# Varying an antibody against a DUF4176 protein

An arginine sits in a loop of the target, a DUF4176 domain-containing protein from Eubacteriales, offering both a positive charge and a long side chain to lean on. Elsewhere in the site, loops and strands mix lysines with hydrophobic residues. The binder is an antibody Fv, with its VH and VL chains each numbered sequentially. All structures and effects on binding described here are computed predictions, not laboratory measurements.

Target: MRIMNQKVEHKRYGIGTIFVLKGKKVYVAFGKLYGDMAFPYPKVFEGDMKLVNQELQEELMEELA

Starting design: VH: QVQLVQSGAEVKKPGSSVKVSCKASGYTFILYSIEWVRQAPGQGLEWMGIIYPIEGDIDYNQRFKGRVTITADESTSTAYMELSSLRSEDTAVYYCARRLFDNGELDNLWGQGTLVTVSS VL: DIVMTQTPLSLSVTPGQPASISCRSSQSVASDIGYNLLHWYLQKPGQSPQLLIYEASNRASGVPDRFSGSGSGTDFTLKISRVEAEDVGVYYCMQIRQYPPTFGQGTKLEIK

A model of the two together, with the target as the first chain:
Amino acid sequence: MRIMNQKVEHKRYGIGTIFVLKGKKVYVAFGKLYGDMAFPYPKVFEGDMKLVNQELQEELMEELA
Amino acid sequence: QVQLVQSGAEVKKPGSSVKVSCKASGYTFILYSIEWVRQAPGQGLEWMGIIYPIEGDIDYNQRFKGRVTITADESTSTAYMELSSLRSEDTAVYYCARRLFDNGELDNLWGQGTLVTVSS
Amino acid sequence: DIVMTQTPLSLSVTPGQPASISCRSSQSVASDIGYNLLHWYLQKPGQSPQLLIYEASNRASGVPDRFSGSGSGTDFTLKISRVEAEDVGVYYCMQIRQYPPTFGQGTKLEIK
């Protein structure tokens, strides 16, 4: 998975790290305060969350289009 | 049938150690953190620590002064909590619980509890 | 550590009547982005705790809508609009804003 271990920025939870992509969910670690979270994949990347790596974010958006 | 099944009750002498197991079934173990909480007889709840199995991160309540060790074994889908240098005030029911925020909803499930009795 | 104080510590309620439980924290449990990192649990007699309310006001899956949570910052309330026999047990608030997470002392609800 090309997005594994990538940094994301979530509108609500800030910076996190993707640690699992499984089924239709992406699992993100946000540190002690917010902990681990699951989001609908790839839908979460359509608004609330983005990859910090701009090249990978653009590639993901092209795949969703 | 998602569940956390804990090991059975134990009777221990002061100064010994106890290791409580928490076996997960019906879900993918590494996706959830496992917390440990205890409850002395007739008392409230006390948080002991948490493990994030995939990250390997562990946080402890410092009130236990390094007496608690939390581990996880992915191959058996089992978390463990070991409490050393037992005292009579460690007599309690020990619970494990999983935690995940799934699309903004908190998914939280508790094991049945394990009574540990420390008596001289 | 953040101290969580519940009032009352004990409640005796006639079935069908409302109940209200207060939880106050020694410092704010709101995150840097405004969410209240405060949960409510019910421990029925002889059972493990179960989640009722997360982030102050959201009902957990399967929790009846007669349960509601409100409040922010340091002052929080759990309300039961019409108490039923199955609601007996001990109610705990819990903060996760600062480690270690801490619980209130509990509020025992009984049917009168």

Each trial changes the best design so far, called the parent, and is compared with it.

Trial 1. Alanine goes in place of VH Leu31, which rests on target Val20 and Tyr27, and phenylalanine in place of VH Glu55, which touches target Ala29 near Asp36. With both changes, the design is likely a far poorer binder than the parent. No reliable bound structure emerges. Shrinking the leucine may remove useful hydrophobic contact, but the two effects cannot be separated.

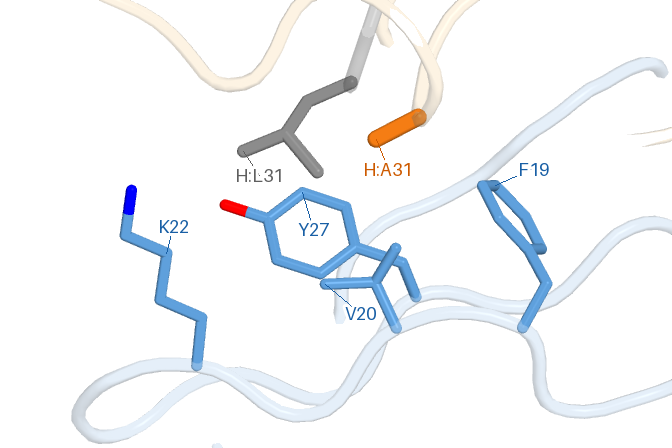
Alanine in place of VH Leu31, with the old side chain gray, the new one orange, and target Phe19, Val20, Lys22 and Tyr27 blue. In every panel, a dashed line is a polar contact in that particular model; a bond that most other predictions lack is treated as absent in the text.

Trial 2. Leucine goes in place of VH Thr28, a CDR-H1 residue that hydrogen-bonds to target Lys22. It would seem that this leaves predicted affinity about where it was, and the parent stays. Leucine lies against the lysine, perhaps trading a polar contact for a nonpolar one of similar worth.

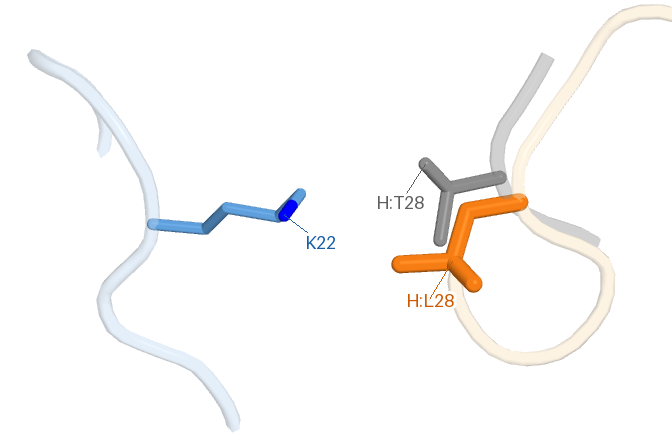
Leucine in place of VH Thr28, beside target Lys22.

Trial 3. Aspartate goes in place of VH Thr28, the same hydrogen-bond partner of target Lys22. Engineered into the parent, it is predicted to tighten binding and is carried forward. Aspartate forms a salt bridge with the lysine, suggesting that an opposite charge offers something neither threonine nor leucine can.

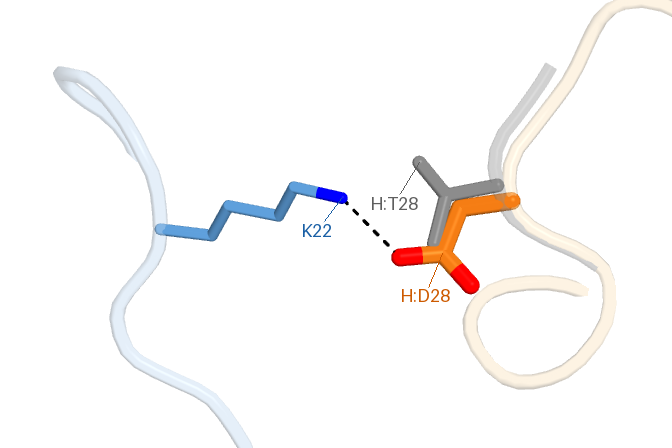
Aspartate in place of VH Thr28, beside target Lys22.

Trial 4. Tryptophan goes in place of both VH Glu55, near the like-charged target Asp36, and VL Glu55, which forms a salt bridge with target Arg12. Applied to the parent, the pair is modelled as roughly binding-neutral and is not kept. VH Trp55 meets target Phe19 and Ala29, and VL Trp55 meets target Tyr13, Tyr34 and Met37. The added packing may only offset losing the salt bridge and the contact of VH Tyr52 with target Gly35.

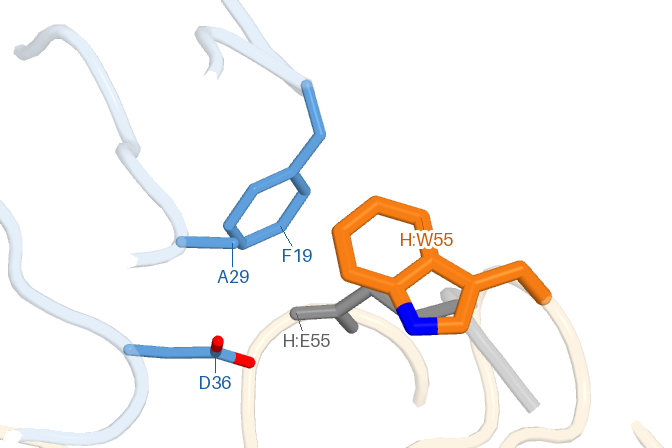
Tryptophan in place of VH Glu55, with target Phe19, Ala29 and Asp36.

Trial 5. Phenylalanine goes in place of VH Leu31, the CDR-H1 side chain lying on target Val20 and Tyr27. This is predicted to render the antibody far less potent at binding, and it is dropped. The complex cannot be modelled with confidence. Both side chains are hydrophobic, so shape is the likely problem: a rigid ring may not fit where a branched leucine does.

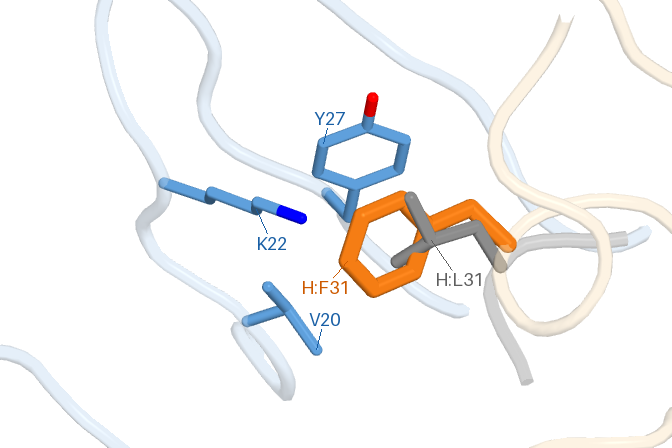
Phenylalanine in place of VH Leu31, with target Val20, Lys22 and Tyr27.

Trial 6. Tyrosine goes in place of VH Leu100, which contacts target Tyr27, Asp36 and Met37, and phenylalanine in place of VL Leu37, which contacts target Leu33. The expected result is a poorer binder, so the parent stays. The tyrosine trades target Tyr27 for Ala38 and hydrogen-bonds to the Met37 backbone, while the phenylalanine shifts to target Tyr34. VH Tyr52 loses target Gly35, and VH Phe101 loses its backbone hydrogen bond to target Asp36. One or both rings may be displacing their neighbours.

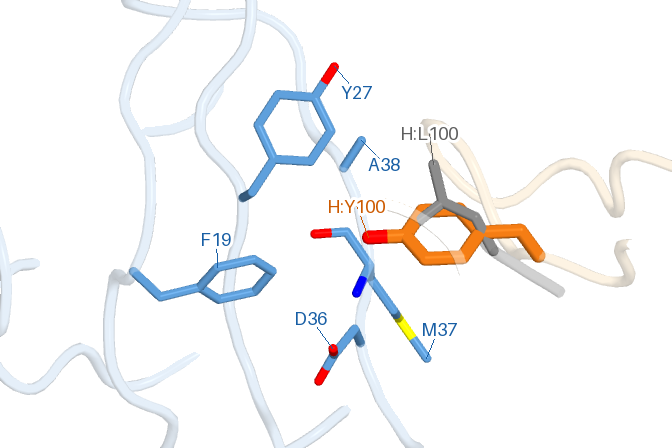
Tyrosine in place of VH Leu100, with target Phe19, Tyr27, Asp36, Met37 and Ala38.

Trial 7. Arginine goes in place of VH Asp28, and tryptophan in place of VH Asp59. These aspartates form salt bridges with target Lys22 and Lys32, respectively. The changes appear to leave computed affinity far lower and are discarded. There is no dependable structure to inspect, but each removes a lysine's negative partner, and the arginine may also repel Lys22.

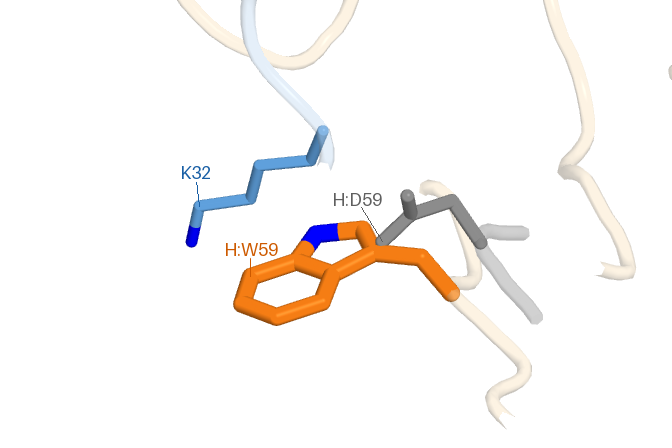
Tryptophan in place of VH Asp59, beside target Lys32.

Trial 8. Aspartate goes in place of VL Ser31, a CDR-L1 residue that only grazes target Tyr34. Built into the parent, it is predicted to tighten binding greatly and is kept. The aspartate forms a salt bridge with target Arg12 and both hydrogen-bonds to and rests against Tyr34. Engaging both target loops with a single carboxylate apparently outweighs the loss of the backbone bond between VH Phe101 and target Asp36.

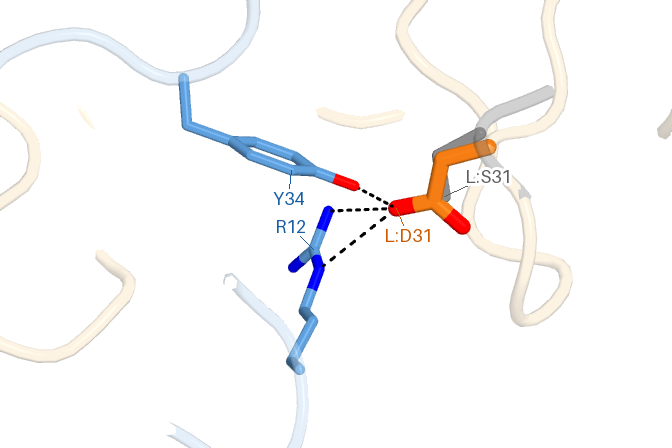
Aspartate in place of VL Ser31, with target Arg12 and Tyr34.

Trial 9. Phenylalanine goes in place of VL Asp31, the partner of target Arg12 and Tyr34, and lysine in place of VL Arg97, which brushes target Leu33. Applied to the parent, the pair strongly disfavors modelled binding and is dropped. The ring touches Arg12 and Tyr34 without the salt bridge or hydrogen bond, and VL Ile33 loses Arg12. The lysine stays as marginal as the arginine was, so the missing carboxylate is the likelier cause, though it is not tested alone here.

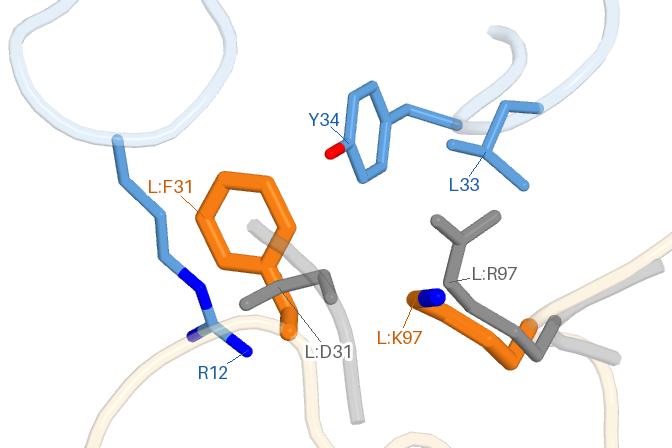
Phenylalanine in place of VL Asp31 and lysine in place of VL Arg97, with target Arg12, Leu33 and Tyr34.

Trial 10. Tyrosine goes in place of VH Phe101, which touches target Met37 and bonds backbone to backbone with Ala38, and arginine in place of VL Ile96, which skims target Leu33. Together they are predicted to make a more potent binder, and both are kept. The tyrosine retains those contacts and regains the backbone bond to target Asp36, while the arginine still hardly reaches Leu33. VH Arg99 gains a hydrogen bond to the target Tyr34 backbone and VH Leu100 picks up target Tyr27, although VH Asp102 loses target Ala38. CDR-H3 may be better seated, through either change or both.

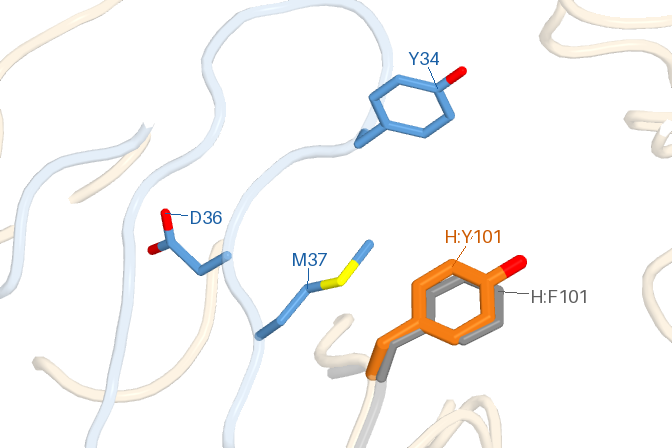
Tyrosine in place of VH Phe101, with target Tyr34, Asp36 and Met37.

Trial 11. Serine goes in place of VL Tyr99, a CDR-L3 residue that lies against target Lys32 and hydrogen-bonds to its backbone. The variant is expected to be on par with the parent and is not adopted. Serine makes no lasting contact with the target, which suggests that the tyrosine's contacts add little overall.

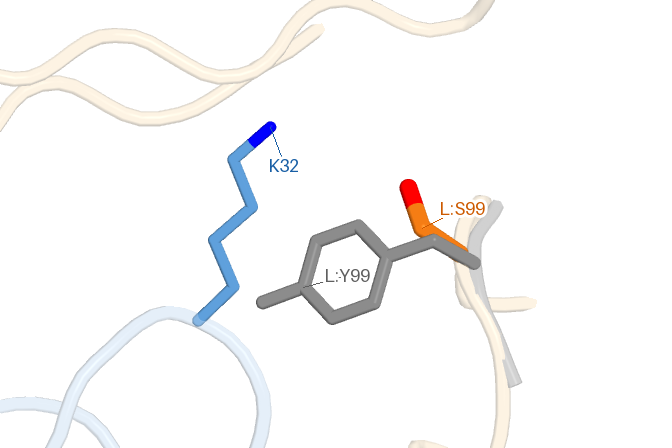
Serine in place of VL Tyr99, with target Lys32.

Trial 12. Methionine goes in place of VH Leu31, which sits on target Val20 and Tyr27, and glycine in place of VH Leu100, which meets target Tyr27, Asp36 and Met37. It would seem that the pair leaves predicted affinity much lower, and neither is kept. Methionine retains the leucine's partners, but glycine scarcely reaches Asp36, and VH Tyr101 loses its backbone bond to that residue. Glycine probably leaves a gap and loosens CDR-H3, though methionine may contribute to the loss.

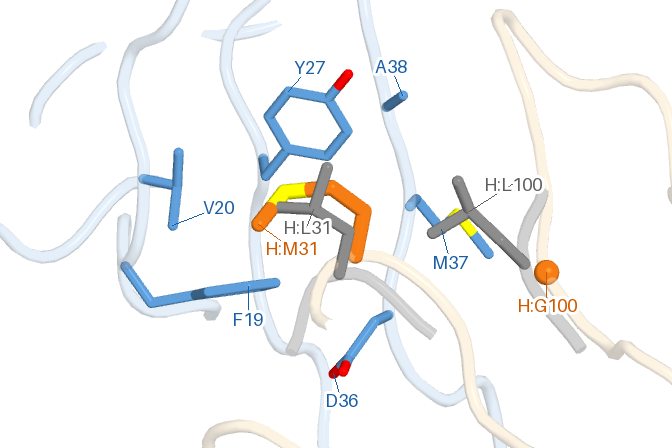
Methionine in place of VH Leu31 and glycine in place of VH Leu100, with target Val20, Tyr27, Asp36 and Met37.

Trial 13. Alanine goes in place of VH Glu55, the CDR-H2 residue whose negative charge lies near target Asp36. Introduced into the parent, it roughly preserves computed binding and is not carried forward. Alanine removes the like charge but finds no steady partner. Any repulsion from the glutamate therefore seems mild.

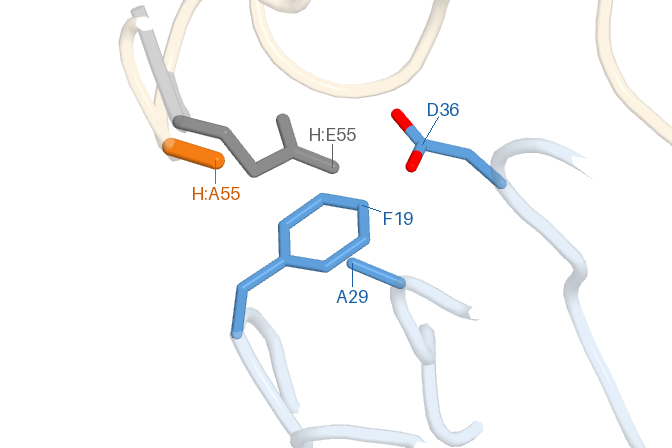
Alanine in place of VH Glu55, with target Phe19, Ala29 and Asp36.

Trial 14. Alanine goes in place of VH Ile54, which touches target Phe19, and lysine in place of VH Arg99, which hydrogen-bonds to the target Tyr34 backbone. Applied to the parent, the pair is predicted to favor binding, and both are kept. Each smaller residue makes the same contact as its predecessor, so the contacts explain neither the gain nor which change supplies it.

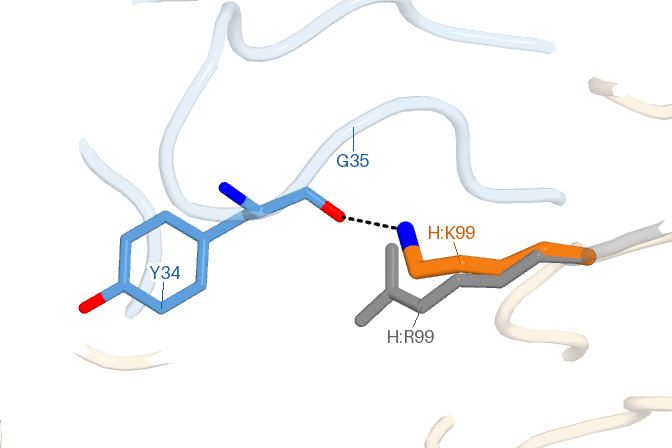
Lysine in place of VH Arg99, with target Tyr34 and Gly35.

Trial 15. Phenylalanine goes in place of VH Leu100, set against target Tyr27, Asp36 and Met37, and tryptophan in place of VL Tyr35, which leans on target Arg12. The changes render the modelled antibody less potent at binding and are dropped. Both positions keep their partners, and the phenylalanine adds target Ala38, so lost contacts are no explanation. As in trial 6, a ring at VH position 100 may fit less comfortably, but it again comes with a second change.

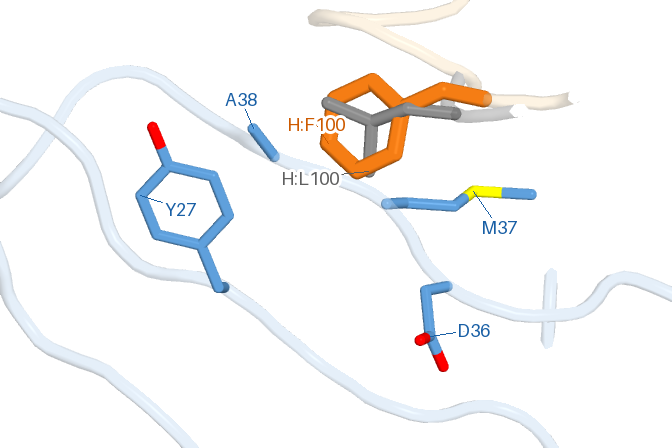
Phenylalanine in place of VH Leu100, with target Tyr27, Asp36, Met37 and Ala38.

Trial 16. Aspartate goes in place of VH Asn103, which bonds to the target Ala38 backbone and touches Pro40, and phenylalanine in place of VL Ile33, which touches target Arg12. The prediction is a binder about level with the parent, which stays. Aspartate keeps the asparagine's contacts, plausibly because the hydrogen bond uses only main-chain atoms. The phenylalanine reaches target Lys11 as well as Arg12, while VL Asp31 stops packing against target Tyr34, perhaps an even exchange.

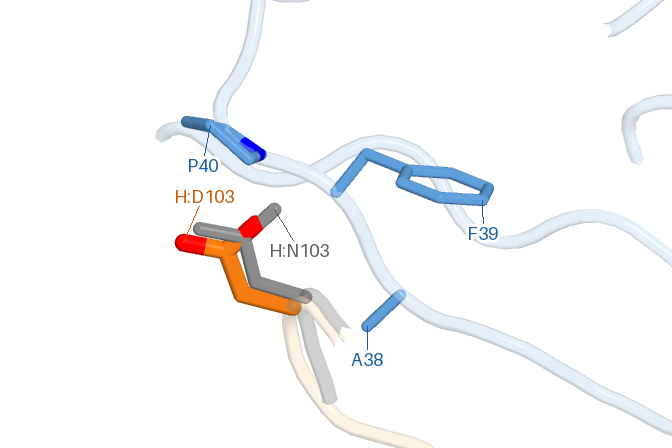
Aspartate in place of VH Asn103, with target Ala38, Phe39 and Pro40.

Trial 17. Aspartate goes in place of VH Tyr52, which lies over target Gly35 and Asp36, and leucine in place of VL Tyr35, which flanks target Arg12. This appears to leave predicted affinity far lower, and the parent stays. No trustworthy binding arrangement is found. Losing the aromatic surfaces could be responsible, as could putting a negative charge beside Asp36.

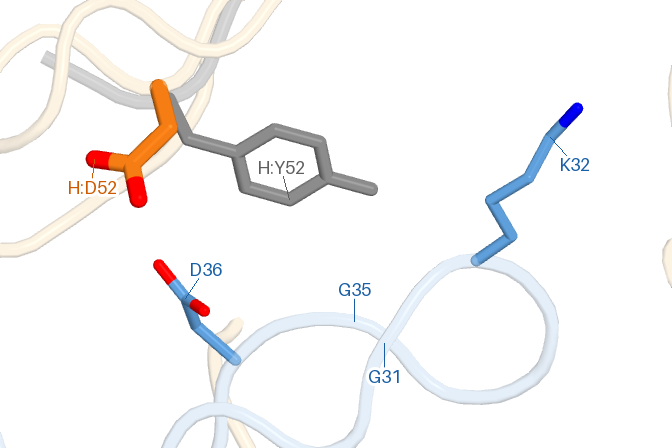
Aspartate in place of VH Tyr52, laid onto the parent's pose, with target Gly31, Lys32, Gly35 and Asp36.

The best design overall comes from trial 14. It carries VH Asp28, Ala54, Lys99 and Tyr101 with VL Asp31 and Arg96. It is predicted to bind far better than the start, with a confidently modelled interface.

Final design: VH: QVQLVQSGAEVKKPGSSVKVSCKASGYDFILYSIEWVRQAPGQGLEWMGIIYPAEGDIDYNQRFKGRVTITADESTSTAYMELSSLRSEDTAVYYCARKLYDNGELDNLWGQGTLVTVSS VL: DIVMTQTPLSLSVTPGQPASISCRSSQSVADDIGYNLLHWYLQKPGQSPQLLIYEASNRASGVPDRFSGSGSGTDFTLKISRVEAEDVGVYYCMQRRQYPPTFGQGTKLEIK

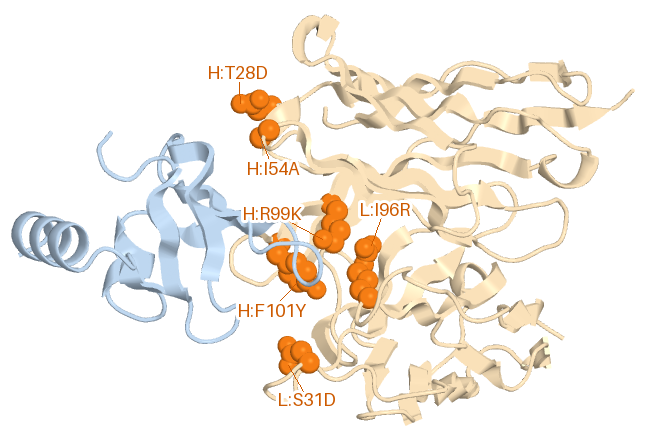
The final complex, with the target pale blue, the binder pale orange and the side chains that differ from the start as orange spheres.

The predictions favor acidic side chains facing this target's positive charges. The clearest cases are VL Asp31, at target Arg12 and Tyr34, and VH Asp28, at target Lys22. They also favor leucine at VH position 31, on target Val20 and Tyr27, and probably at VH position 100, on target Tyr27, Asp36 and Met37. Next to that leucine, VH Tyr101 and Asn103 pair their backbones with the target strand holding Asp36 and Ala38.

Support for VH Tyr101 with VL Arg96, and for VH Ala54 with VH Lys99, applies only to the pairs, as does the case for keeping VH Tyr52 and VL Tyr35. VH positions 28 and 55 and VL position 99 tolerate quite different side chains. The predictions argue against phenylalanine at VH position 31 and, less directly, against rings or glycine at VH position 100, removing the aspartates that face the target's positive charges, or introducing like charges beside target Lys22 and Asp36.